# Reading an antibody interface on a Lactobacillaceae conserved domain protein

The target, a conserved domain protein from Lactobacillaceae (possibly a single domain of it): MGTAHLSIGCEGIILVKFTCNVKQYRVAKKLTQAELSDFTGVRRETIGRLENAQYVPSLELGFKIAWVLNTPITDLFKFNFSDDS

The starting binder, an antibody Fv: VH: EVQLVQSGAEVKKPGASVKVSCKASGYTFLFDRIHWVRQAPGQGLEWIGGILPFTGKPKYRQKFQGRVTMTADTSTSTVYMELSSLRSEDTAVYYCARAGSSIYDGRRTYFIDVWGQGTLVTVSS VL: DVQVTQSPSSLSASVGDRVTITCRSSQSTDDEDIYSTMSWYLHKPGKAPQLLIYEQSTRASGVPDRFSGSGSGTDFTLTISSLQPEDFATYYCMQENFISATFGQGTKVEIK

Predicted structure:
């Protein structure tokens, strides 16, 4: 499970905690990072960075991963919004 | 039942291109890789490449890179292999084949389990 | 590039003989990220290849129990315990992962 903080600017700085659960669901399906990247059409590095929550995936990539893992997208990616000034 | 049905035999001249089709039925087309394998007269089986229909992205054996194009049409459950700049040594029977998968020793494994009937391509002057 | 070397290239045998064919791979099947396995195929002229063994030792559905596979790492063996008339064919090993496949050069089994 990877977690990162993101800033989404509307009227101030809002801290967004991004949690990525792709690794646990991928491992449960007996897929390697290389296999998942191939099945979703991205580089293996892209899956590795995603699993470490180093970026927020595009909507398209998110849904492709959800399709391949047969897992609701909301179980794979979680966003918590807070005002942590 | 799982079936792969290929287009018919072709006769081509050197320098031409050939496009062989492989229509899949009896399974979920999107997530099983389709490979292409050929056998020239007196030779062994040779892997050419494969394509995953879900991504439409092929992988080719380096020997064929630049001369082969694989595509998938999900609306008709058909894959295509096009080989260009044909030479006499490209005379062969071309097979499409599906890779199935299973779980073995905690890991996913892949193996070709279904073959098309083969398509003879003859390249002659 | 994975290279798969199959031995022998041909052999002559009689019905009832025990036949052994070997394959050696330049790359181990036990890679953590790119797991591969060795499969064995039977091929007769005019017919599509037929899967015999996959995952090194798992017999495909409908394949007689006289066919067995073994091996791990880089060295693999197909054994036919008692050769039958329908077994005269060319046999191929193939190392396969989720993307690609590599065939051995084949072993032609001929009647003595």
């Amino acid at each position: 499970m990877g977690t990162a903080h993101l800033s989404i600017g509307c009227e101030g700085i809002i801290l967004v905690k991004f949690t990525c659960n792709v690794k646990q669901y991928r491992v449960a399906k007996k897929l390697t990072q290389a296999e998942l990247s191939d099945f979703t059409g991205v580089r293996r590095e892209t899956i590795g960075r995603l699993e470490n929550a180093q970026y927020v995936p595009s909507l398209e990539l998110g849904f492709k991963i959800a399709w391949v893992l047969n897992t609701p997208i909301t179980d794979l990616f979680k966003f918590n919004f807070s005002d942590d000034s | 039942e799982v079936q792969l049905v290929q287009s018919g035999a072709e006769v081509k001249k050197p320098g031409a291109s050939v496009k062989v089709s492989c229509k899949a039925s009896g399974y979920t087309f999107l997530f099983d890789r389709i490979h292409w394998v050929r056998q020239a007269p007196g030779q062994g089986l040779e892997w050419i490449g494969g394509i995953l229909p879900f991504t439409g992205k092929p992988k080719y054996r380096q020997k064929f890179q630049g001369r082969v194009t694989m595509t998938a049409d999900t609306s008709t459950s058909t894959v295509y292999m096009e080989l260009s700049s044909l030479r006499s040594e490209d005379t062969a029977v071309y097979y499409c084949a599906r890779a199935g998968s299973s779980i073995y020793d905690g890991r996913r494994t892949y193996f070709i389990d279904v073959w098309g009937q083969g398509t003879l391509v003859t390249v002659s002057s | 590039d994975v290279q798969v070397t199959q031995s022998p290239s041909s052999l002559s045998a009689s019905v009832g003989d025990r036949v052994t064919i070997t394959c050696r791979s330049s790359q181990s099947t036990d890679d953590e990220d790119i797991y591969s396995t060795m499969s064995w195929y039977l091929h007769k002229p005019g017919k599509a290849p037929q899967l015999l063994i996959y995952e090194q030792s798992t017999r495909a559905s409908g394949v007689p129990d006289r066919f067995s596979g073994s091996g791990s790492g880089t060295d693999f063996t197909l054994t036919i315990s008692s050769l039958q008339p329908e077994d005269f064919a060319t046999y191929y090993c193939m190392q396969e992962n989720f993307i690609s496949a590599t065939f051995g050069q084949g072993t032609k089994v001929e009647i003595k």

The site includes target helix residues K29, A34, E35, D38, F39, T40, K64, W67 and V68, and loop residues K30, L31, G41 and N70. It mixes charged side chains with hydrophobic surface.

Binder residues are always labelled heavy or light, and unlabelled residues belong to the target. Numbering is sequential along each chain and follows no antibody scheme. All structures and binding outcomes here are computed, not measured. Each trial is made from, and compared with, the working design, meaning the best one so far.

## CDR-H1, CDR-H2 and the light chain loops

Q: Does the variant with heavy T55R and light F98H enhance binding to the target?

A: No, it greatly reduces predicted binding. In the starting design, heavy T55 rests against T40 and G41, and light F98 covers A34, E35 and D38. The variant cannot be placed reliably. Arginine may crowd a spot suited to threonine, or the more polar histidine may pack poorly.

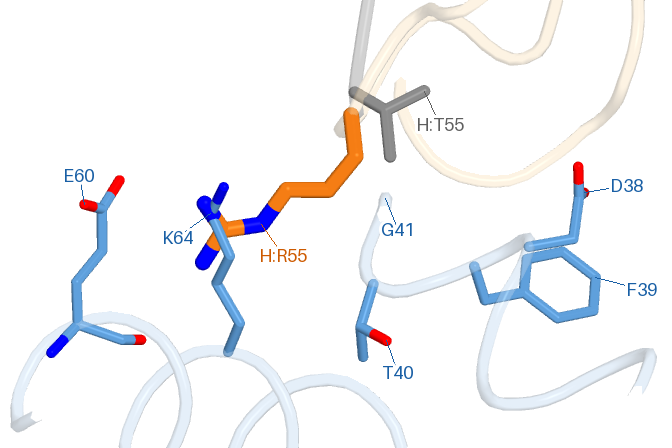
Heavy T55R is overlaid on the earlier pose near T40 and G41, with the old side chain gray, the new one orange and target residues blue. These views use one predicted model apiece and draw its polar contacts as dashes; a bond that most other predictions lack is treated as absent in the text.

Q: Is heavy F31M with light D33E harmful or helpful?

A: Helpful, the prediction suggests, and this becomes the working design. Heavy F31 lies against W67 and V68, whereas the flexible methionine reaches F39 and V68. Light D33 forms a salt bridge with R44, but the glutamate finds no lasting partner. A better hydrophobic fit may outweigh that loss, though neither mutation is tested alone.

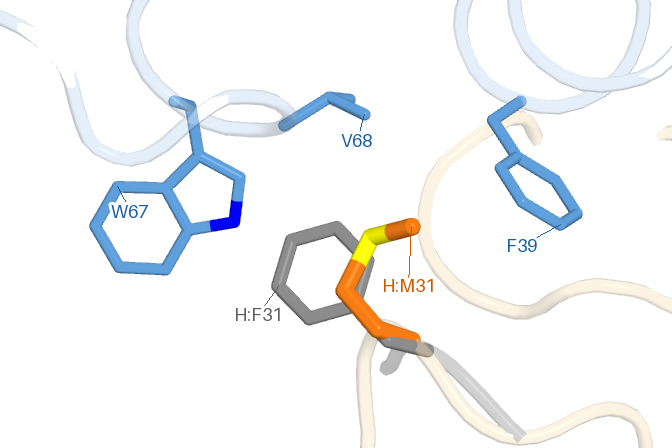
Heavy F31M is shown with F39, W67 and V68.

Q: If the binder carried heavy K57S and light F98K, would its binding get stronger?

A: No, it is predicted to weaken sharply. Heavy K57 packs against G41 and hydrogen-bonds to its backbone, while serine only grazes D38. Light K98 replaces the ring's contacts with a salt bridge to E35, a hydrogen bond to the K30 backbone and packing against L31 and F39.

The binder also shifts. CDR-H3 gains contacts with K29 and N70, but heavy M31 leaves F39, and heavy F54 leaves W67 and V68. The gains apparently cannot repay what is lost.

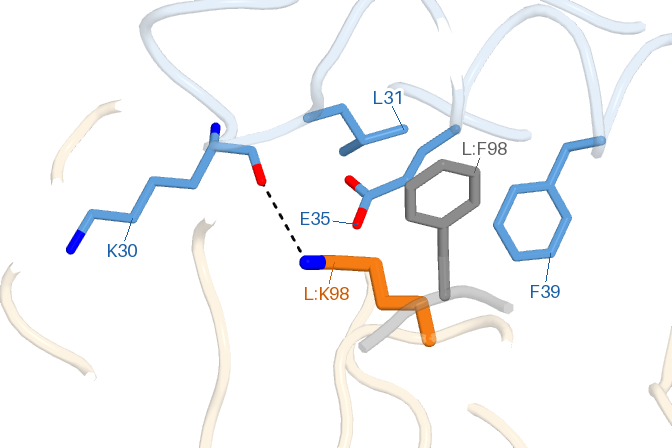
Light F98K appears with K30, L31, E35 and F39, with the old binder overlaid on the new pose.

## Around K29 and the D38 helix

Q: Would the variant with heavy R108V and light F98M be a stronger or a weaker candidate?

A: Much weaker, by prediction. Heavy R108 hydrogen-bonds to the K29 backbone, which a valine side chain cannot do, and methionine lacks the flat ring that light F98 lays on the helix. No dependable pose emerges, so either loss could be responsible.

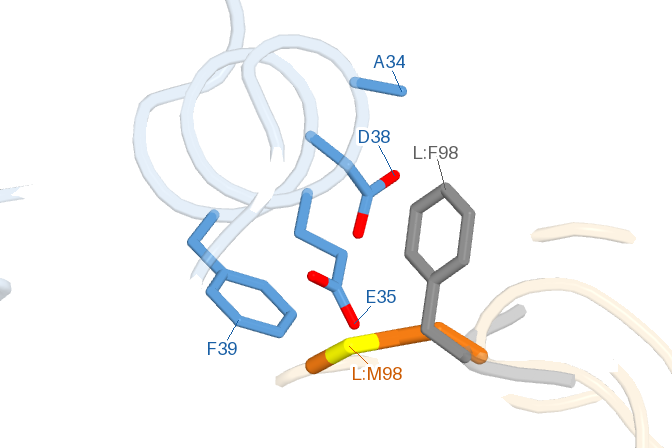
Light F98M is overlaid on the earlier pose beside A34, E35, D38 and F39.

Q: Is heavy R108L tolerated without loss of affinity?

A: No, predicted affinity falls steeply, and the binder has no clear placement. This mutation stands alone, so the loss traces to heavy position 108. Leucine is shorter than arginine and nonpolar, suggesting that the long, charged hydrogen-bond donor reaching K29 matters.

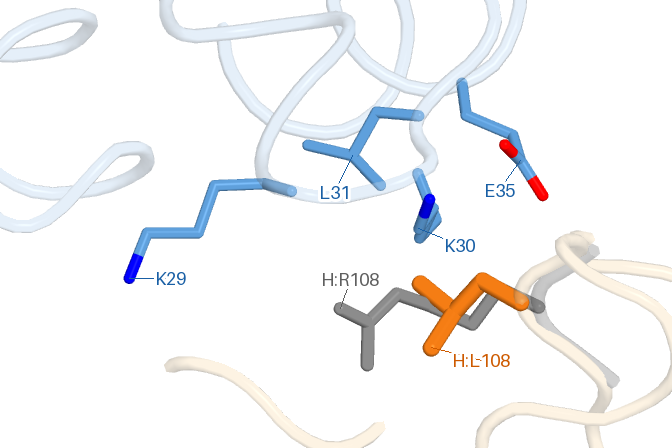
Heavy R108L is shown with K29, K30, L31 and E35.

Q: Does combining heavy L52Q with light F98L enhance binding?

A: No, modelled binding is greatly reduced. Heavy L52 sits against F39, where a polar amide is probably a poorer partner. Leucine at light position 98 stays hydrophobic but lacks the aromatic face. The variant's own contacts are too uncertain to read.

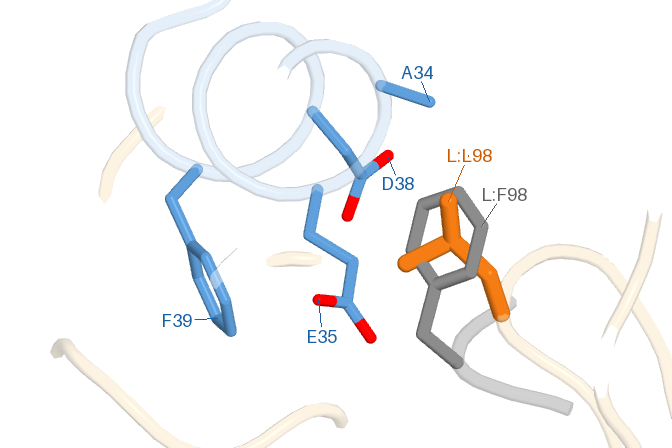
Light F98L appears beside A34, E35, D38 and F39.

Q: Is heavy R33N harmful or helpful?

A: Very harmful, according to the prediction. Heavy R33 forms a salt bridge with D38, and this mutation alone leaves the binder without a convincing pose. Asparagine is short and neutral, so the missing charge pair is the likely cause.

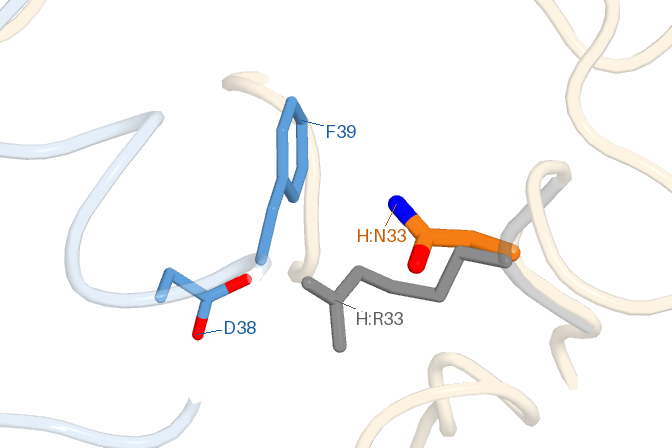
Heavy R33N is overlaid on the earlier pose near D38 and F39.

## CDR-L3 alongside CDR-H3 and CDR-H1

Q: If the binder carried light E96S, would its binding get stronger?

A: Yes, it is predicted to strengthen, and the mutation joins the working design. Neither glutamate nor serine holds a contact with the target, although light Y35 now packs against T32. The effect seems indirect: removing a negative charge may ease the approach to the acidic E35 and D38, or let nearby loops settle.

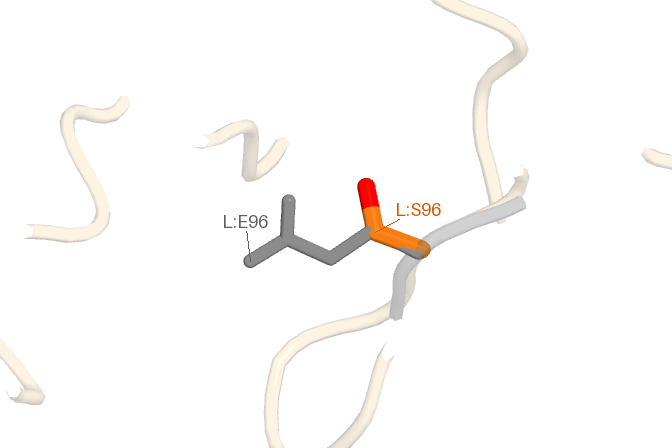
Light E96S is shown with no target residue close enough to draw.

Q: Would heavy R108Y with light I99N make a stronger or a weaker candidate?

A: A far weaker one, as modelled. Heavy R108 bonds to the K29 backbone and leans on L31, while tyrosine packs against F39 instead. Light position 99 loses its faint touch on D38. Heavy R107 picks up K30, but heavy I103 loses K30, heavy Y110 loses F39 and light Y35 loses T32. Removing the arginine plausibly unsettles CDR-H3, though the light mutation may contribute.

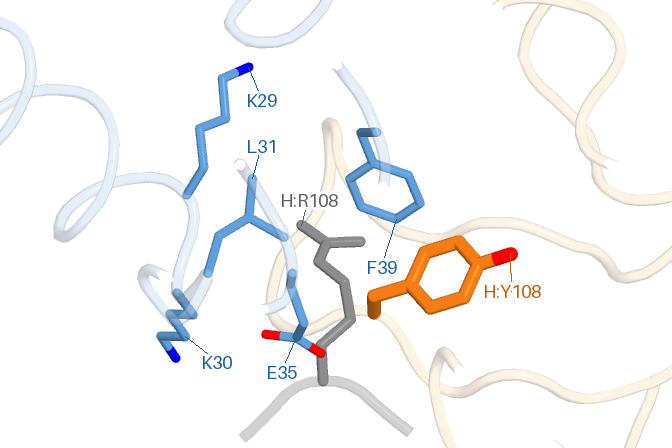
Heavy R108Y appears with K29, K30, L31, E35 and F39.

Q: Are heavy L30F and heavy R108Y together tolerated without loss of affinity?

A: No, much of the predicted affinity is lost, and no reliable pose remains. Heavy L30 packs against W67, where a bulkier ring might fit poorly. However, giving up the contacts of heavy R108 with K29 and L31 could be enough to explain the result.

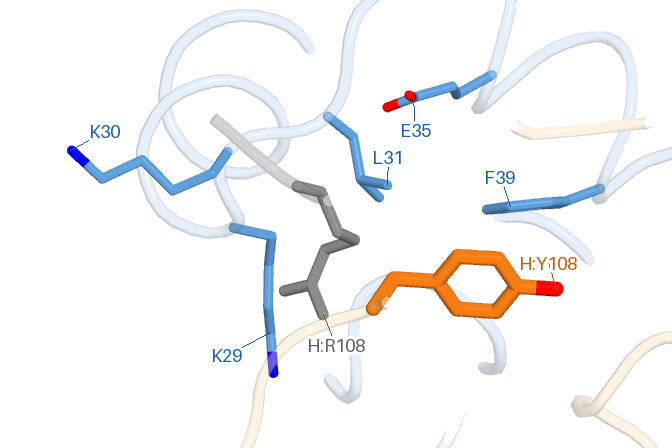
Heavy R108Y is overlaid on the earlier pose near K29, L31 and F39.

Q: Does the variant with heavy Y110E and light F98H enhance binding?

A: No, computed binding drops severely. Heavy Y110 packs against E35 and F39, and light F98 also covers E35. The new arrangement is uncertain, but glutamate would put a negative charge near E35, while histidine would make the neighbouring ring smaller and more polar.

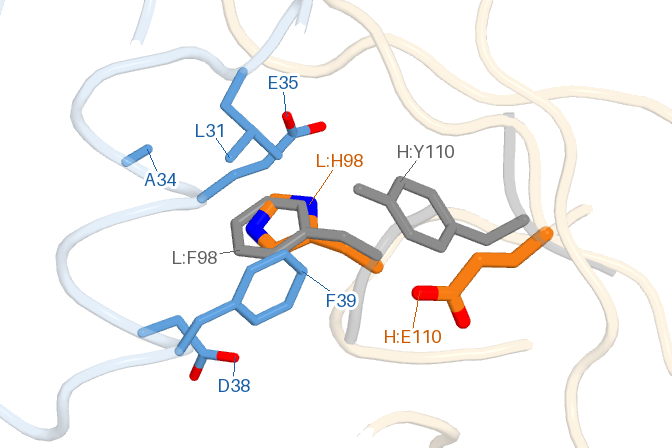
Light F98H and heavy Y110E are overlaid on the earlier pose near A34, E35, D38 and F39.

Q: Is heavy M31R with light I99R harmful or helpful?

A: Helpful in the prediction, so both enter the working design. Heavy position 31 trades packing against F39 and V68 for packing against W67 and a hydrogen bond to its backbone. Light R99, like the isoleucine, only brushes D38, though its charge may suit that acidic neighbour. Light F98 gains F39, and light Y35 loses T32. The benefit cannot be assigned to either arginine alone.

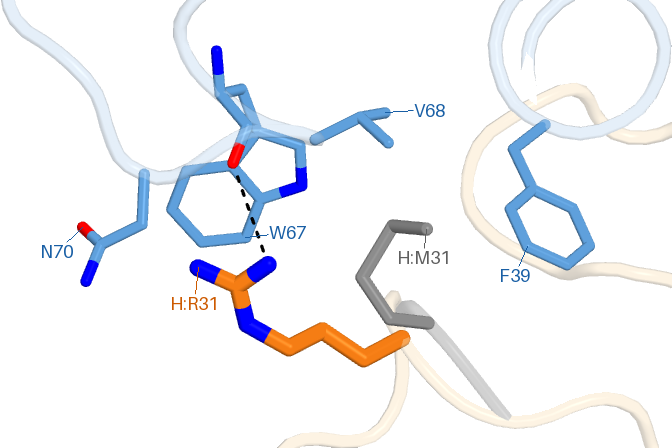
Heavy M31R is shown with F39, W67, V68 and N70.

## CDR-H3 and the K30 loop

Q: If the binder carried heavy I103Q and heavy Y110W, would its binding get stronger?

A: No, it is expected to weaken greatly. Heavy I103 lies against K30, and heavy Y110 hydrogen-bonds to E35 while packing against E35 and F39. Glutamine is less hydrophobic, and tryptophan is bulkier and lacks the hydroxyl. Without a trustworthy pose, both explanations remain open.

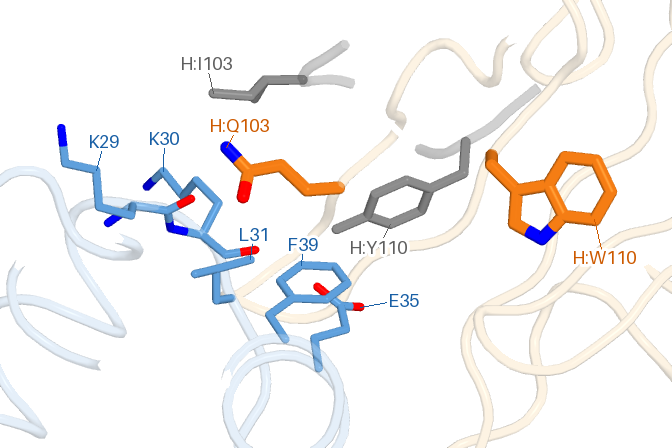
Heavy Y110W and heavy I103Q are overlaid on the earlier pose near K30, E35 and F39.

Q: Would the variant with heavy R107E and light F98M be a stronger or a weaker candidate?

A: Far weaker, the prediction suggests, with no settled placement. Heavy R107 only skims K30, so its contacts explain little. Light F98 by now spans A34, E35, D38 and F39, making the lost ring a plausible cause, although the charge reversal could also disturb CDR-H3.

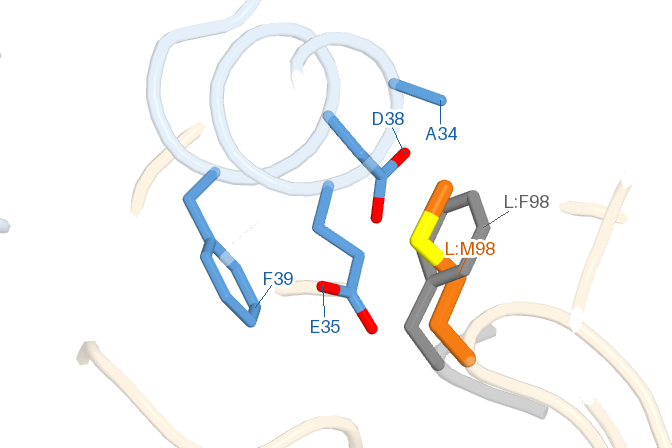
Light F98M appears with A34, E35, D38 and F39.

Q: Are heavy I103W and heavy G106E tolerated without loss of affinity?

A: No, predicted affinity falls. Heavy W103 leaves K30 to pack against L31, F39, W67 and V68 and bond to the V68 backbone. Heavy position 106 moves from grazing K30 to grazing K29.

Elsewhere, heavy R108 exchanges its K29 backbone bond for one to K30 and a salt bridge with E35. Heavy R31 loses its bond to W67, and heavy Y110 its packing against E35. The new contacts seem to come at the expense of established ones.

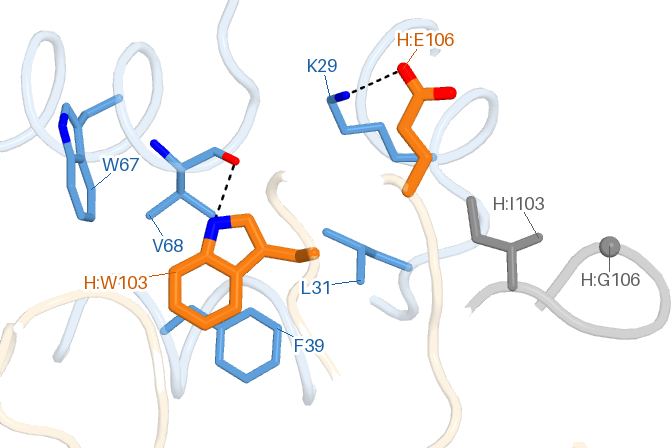
Heavy I103W and heavy G106E appear with K29, L31, F39, W67 and V68, with the old binder overlaid on the new pose.

## Heavy chain contacts around D38

Q: Does pairing heavy R33N with heavy F54Y enhance binding?

A: No, it strongly reduces predicted binding and leaves the pose unresolved. Heavy F54 nestles against K64, W67 and V68, where an added hydroxyl might be awkward. But heavy R33N, which removes the D38 salt bridge, is damaging alone, so this trial says little about tyrosine.

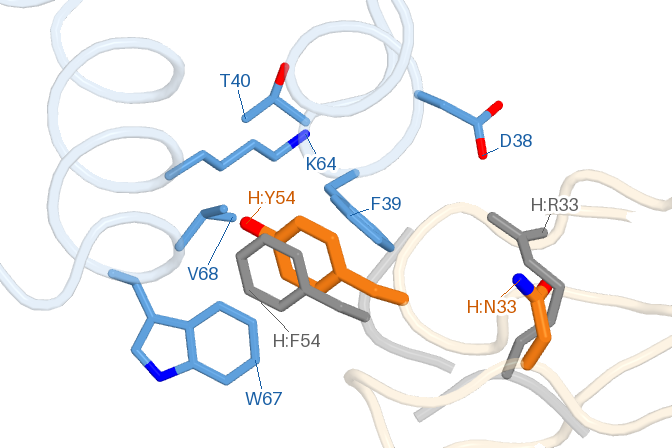
Heavy F54Y and heavy R33N are shown with D38, K64, W67 and V68.

Q: Is heavy R33Q with heavy R108N harmful or helpful?

A: Very harmful, as computed, and the binder cannot be positioned with confidence. Both amides can form hydrogen bonds, but they lack the charge and reach of the arginines that meet D38 and K29. Polarity alone appears insufficient.

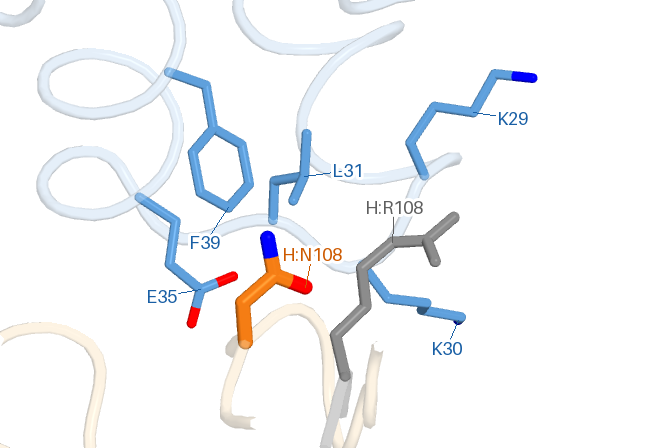
Heavy R108N is overlaid on the earlier pose near K29, K30 and L31.

Q: If the binder carried heavy R33H and heavy L52N, would its binding get stronger?

A: No, it is predicted to weaken instead. Heavy H33 packs against F39 in place of the D38 salt bridge, while heavy N52 gives up leucine's packing on F39 and only brushes D38 and F39. Light R99 takes over a salt bridge with D38, which may soften the loss.

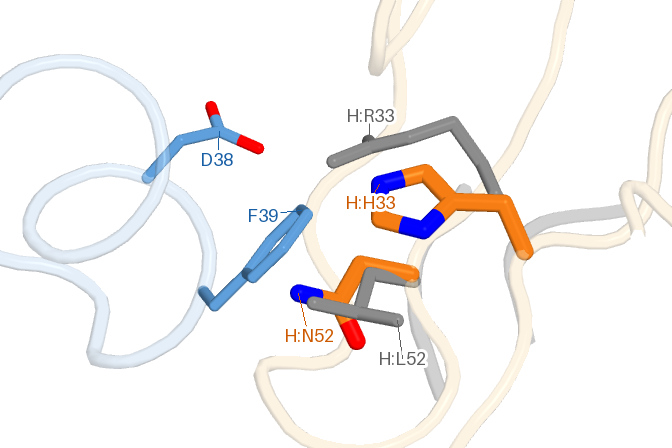
Heavy R33H and heavy L52N appear beside D38 and F39.

## The whole interface

The best design overall: VH: EVQLVQSGAEVKKPGASVKVSCKASGYTFLRDRIHWVRQAPGQGLEWIGGILPFTGKPKYRQKFQGRVTMTADTSTSTVYMELSSLRSEDTAVYYCARAGSSIYDGRRTYFIDVWGQGTLVTVSS VL: DVQVTQSPSSLSASVGDRVTITCRSSQSTDDEEIYSTMSWYLHKPGKAPQLLIYEQSTRASGVPDRFSGSGSGTDFTLTISSLQPEDFATYYCMQSNFRSATFGQGTKVEIK

It carries heavy F31R (by way of methionine), light D33E, light E96S and light I99R. It is predicted to bind far better than the start, with a confidently modelled interface.

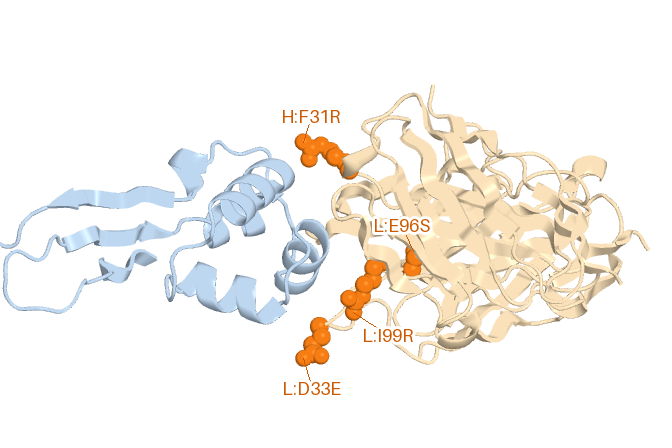
The final complex shows the target in pale blue and the binder in pale orange, with side chains that differ from the start as orange spheres.

The predictions favor arginine at heavy 33, pairing with D38, and at heavy 108, reaching the K29 backbone. Single mutations support both, and every variant replacing either fares worse.

They also favor aromatic and hydrophobic cover: light F98 and heavy Y110 around E35 and F39, heavy L52 on F39, heavy I103 on K30, and heavy L30 and heavy F54 at W67. Heavy T55 and heavy K57 meet G41. These positions change only in pairs, so their individual importance is less certain.

The room for predicted improvement lies around this core, with a long, flexible side chain at heavy 31 and a less negative CDR-L3, although only light E96S is shown to help by itself. The predictions argue against shortening the two anchoring arginines, making the packing residues more polar, or adding contacts that displace existing ones.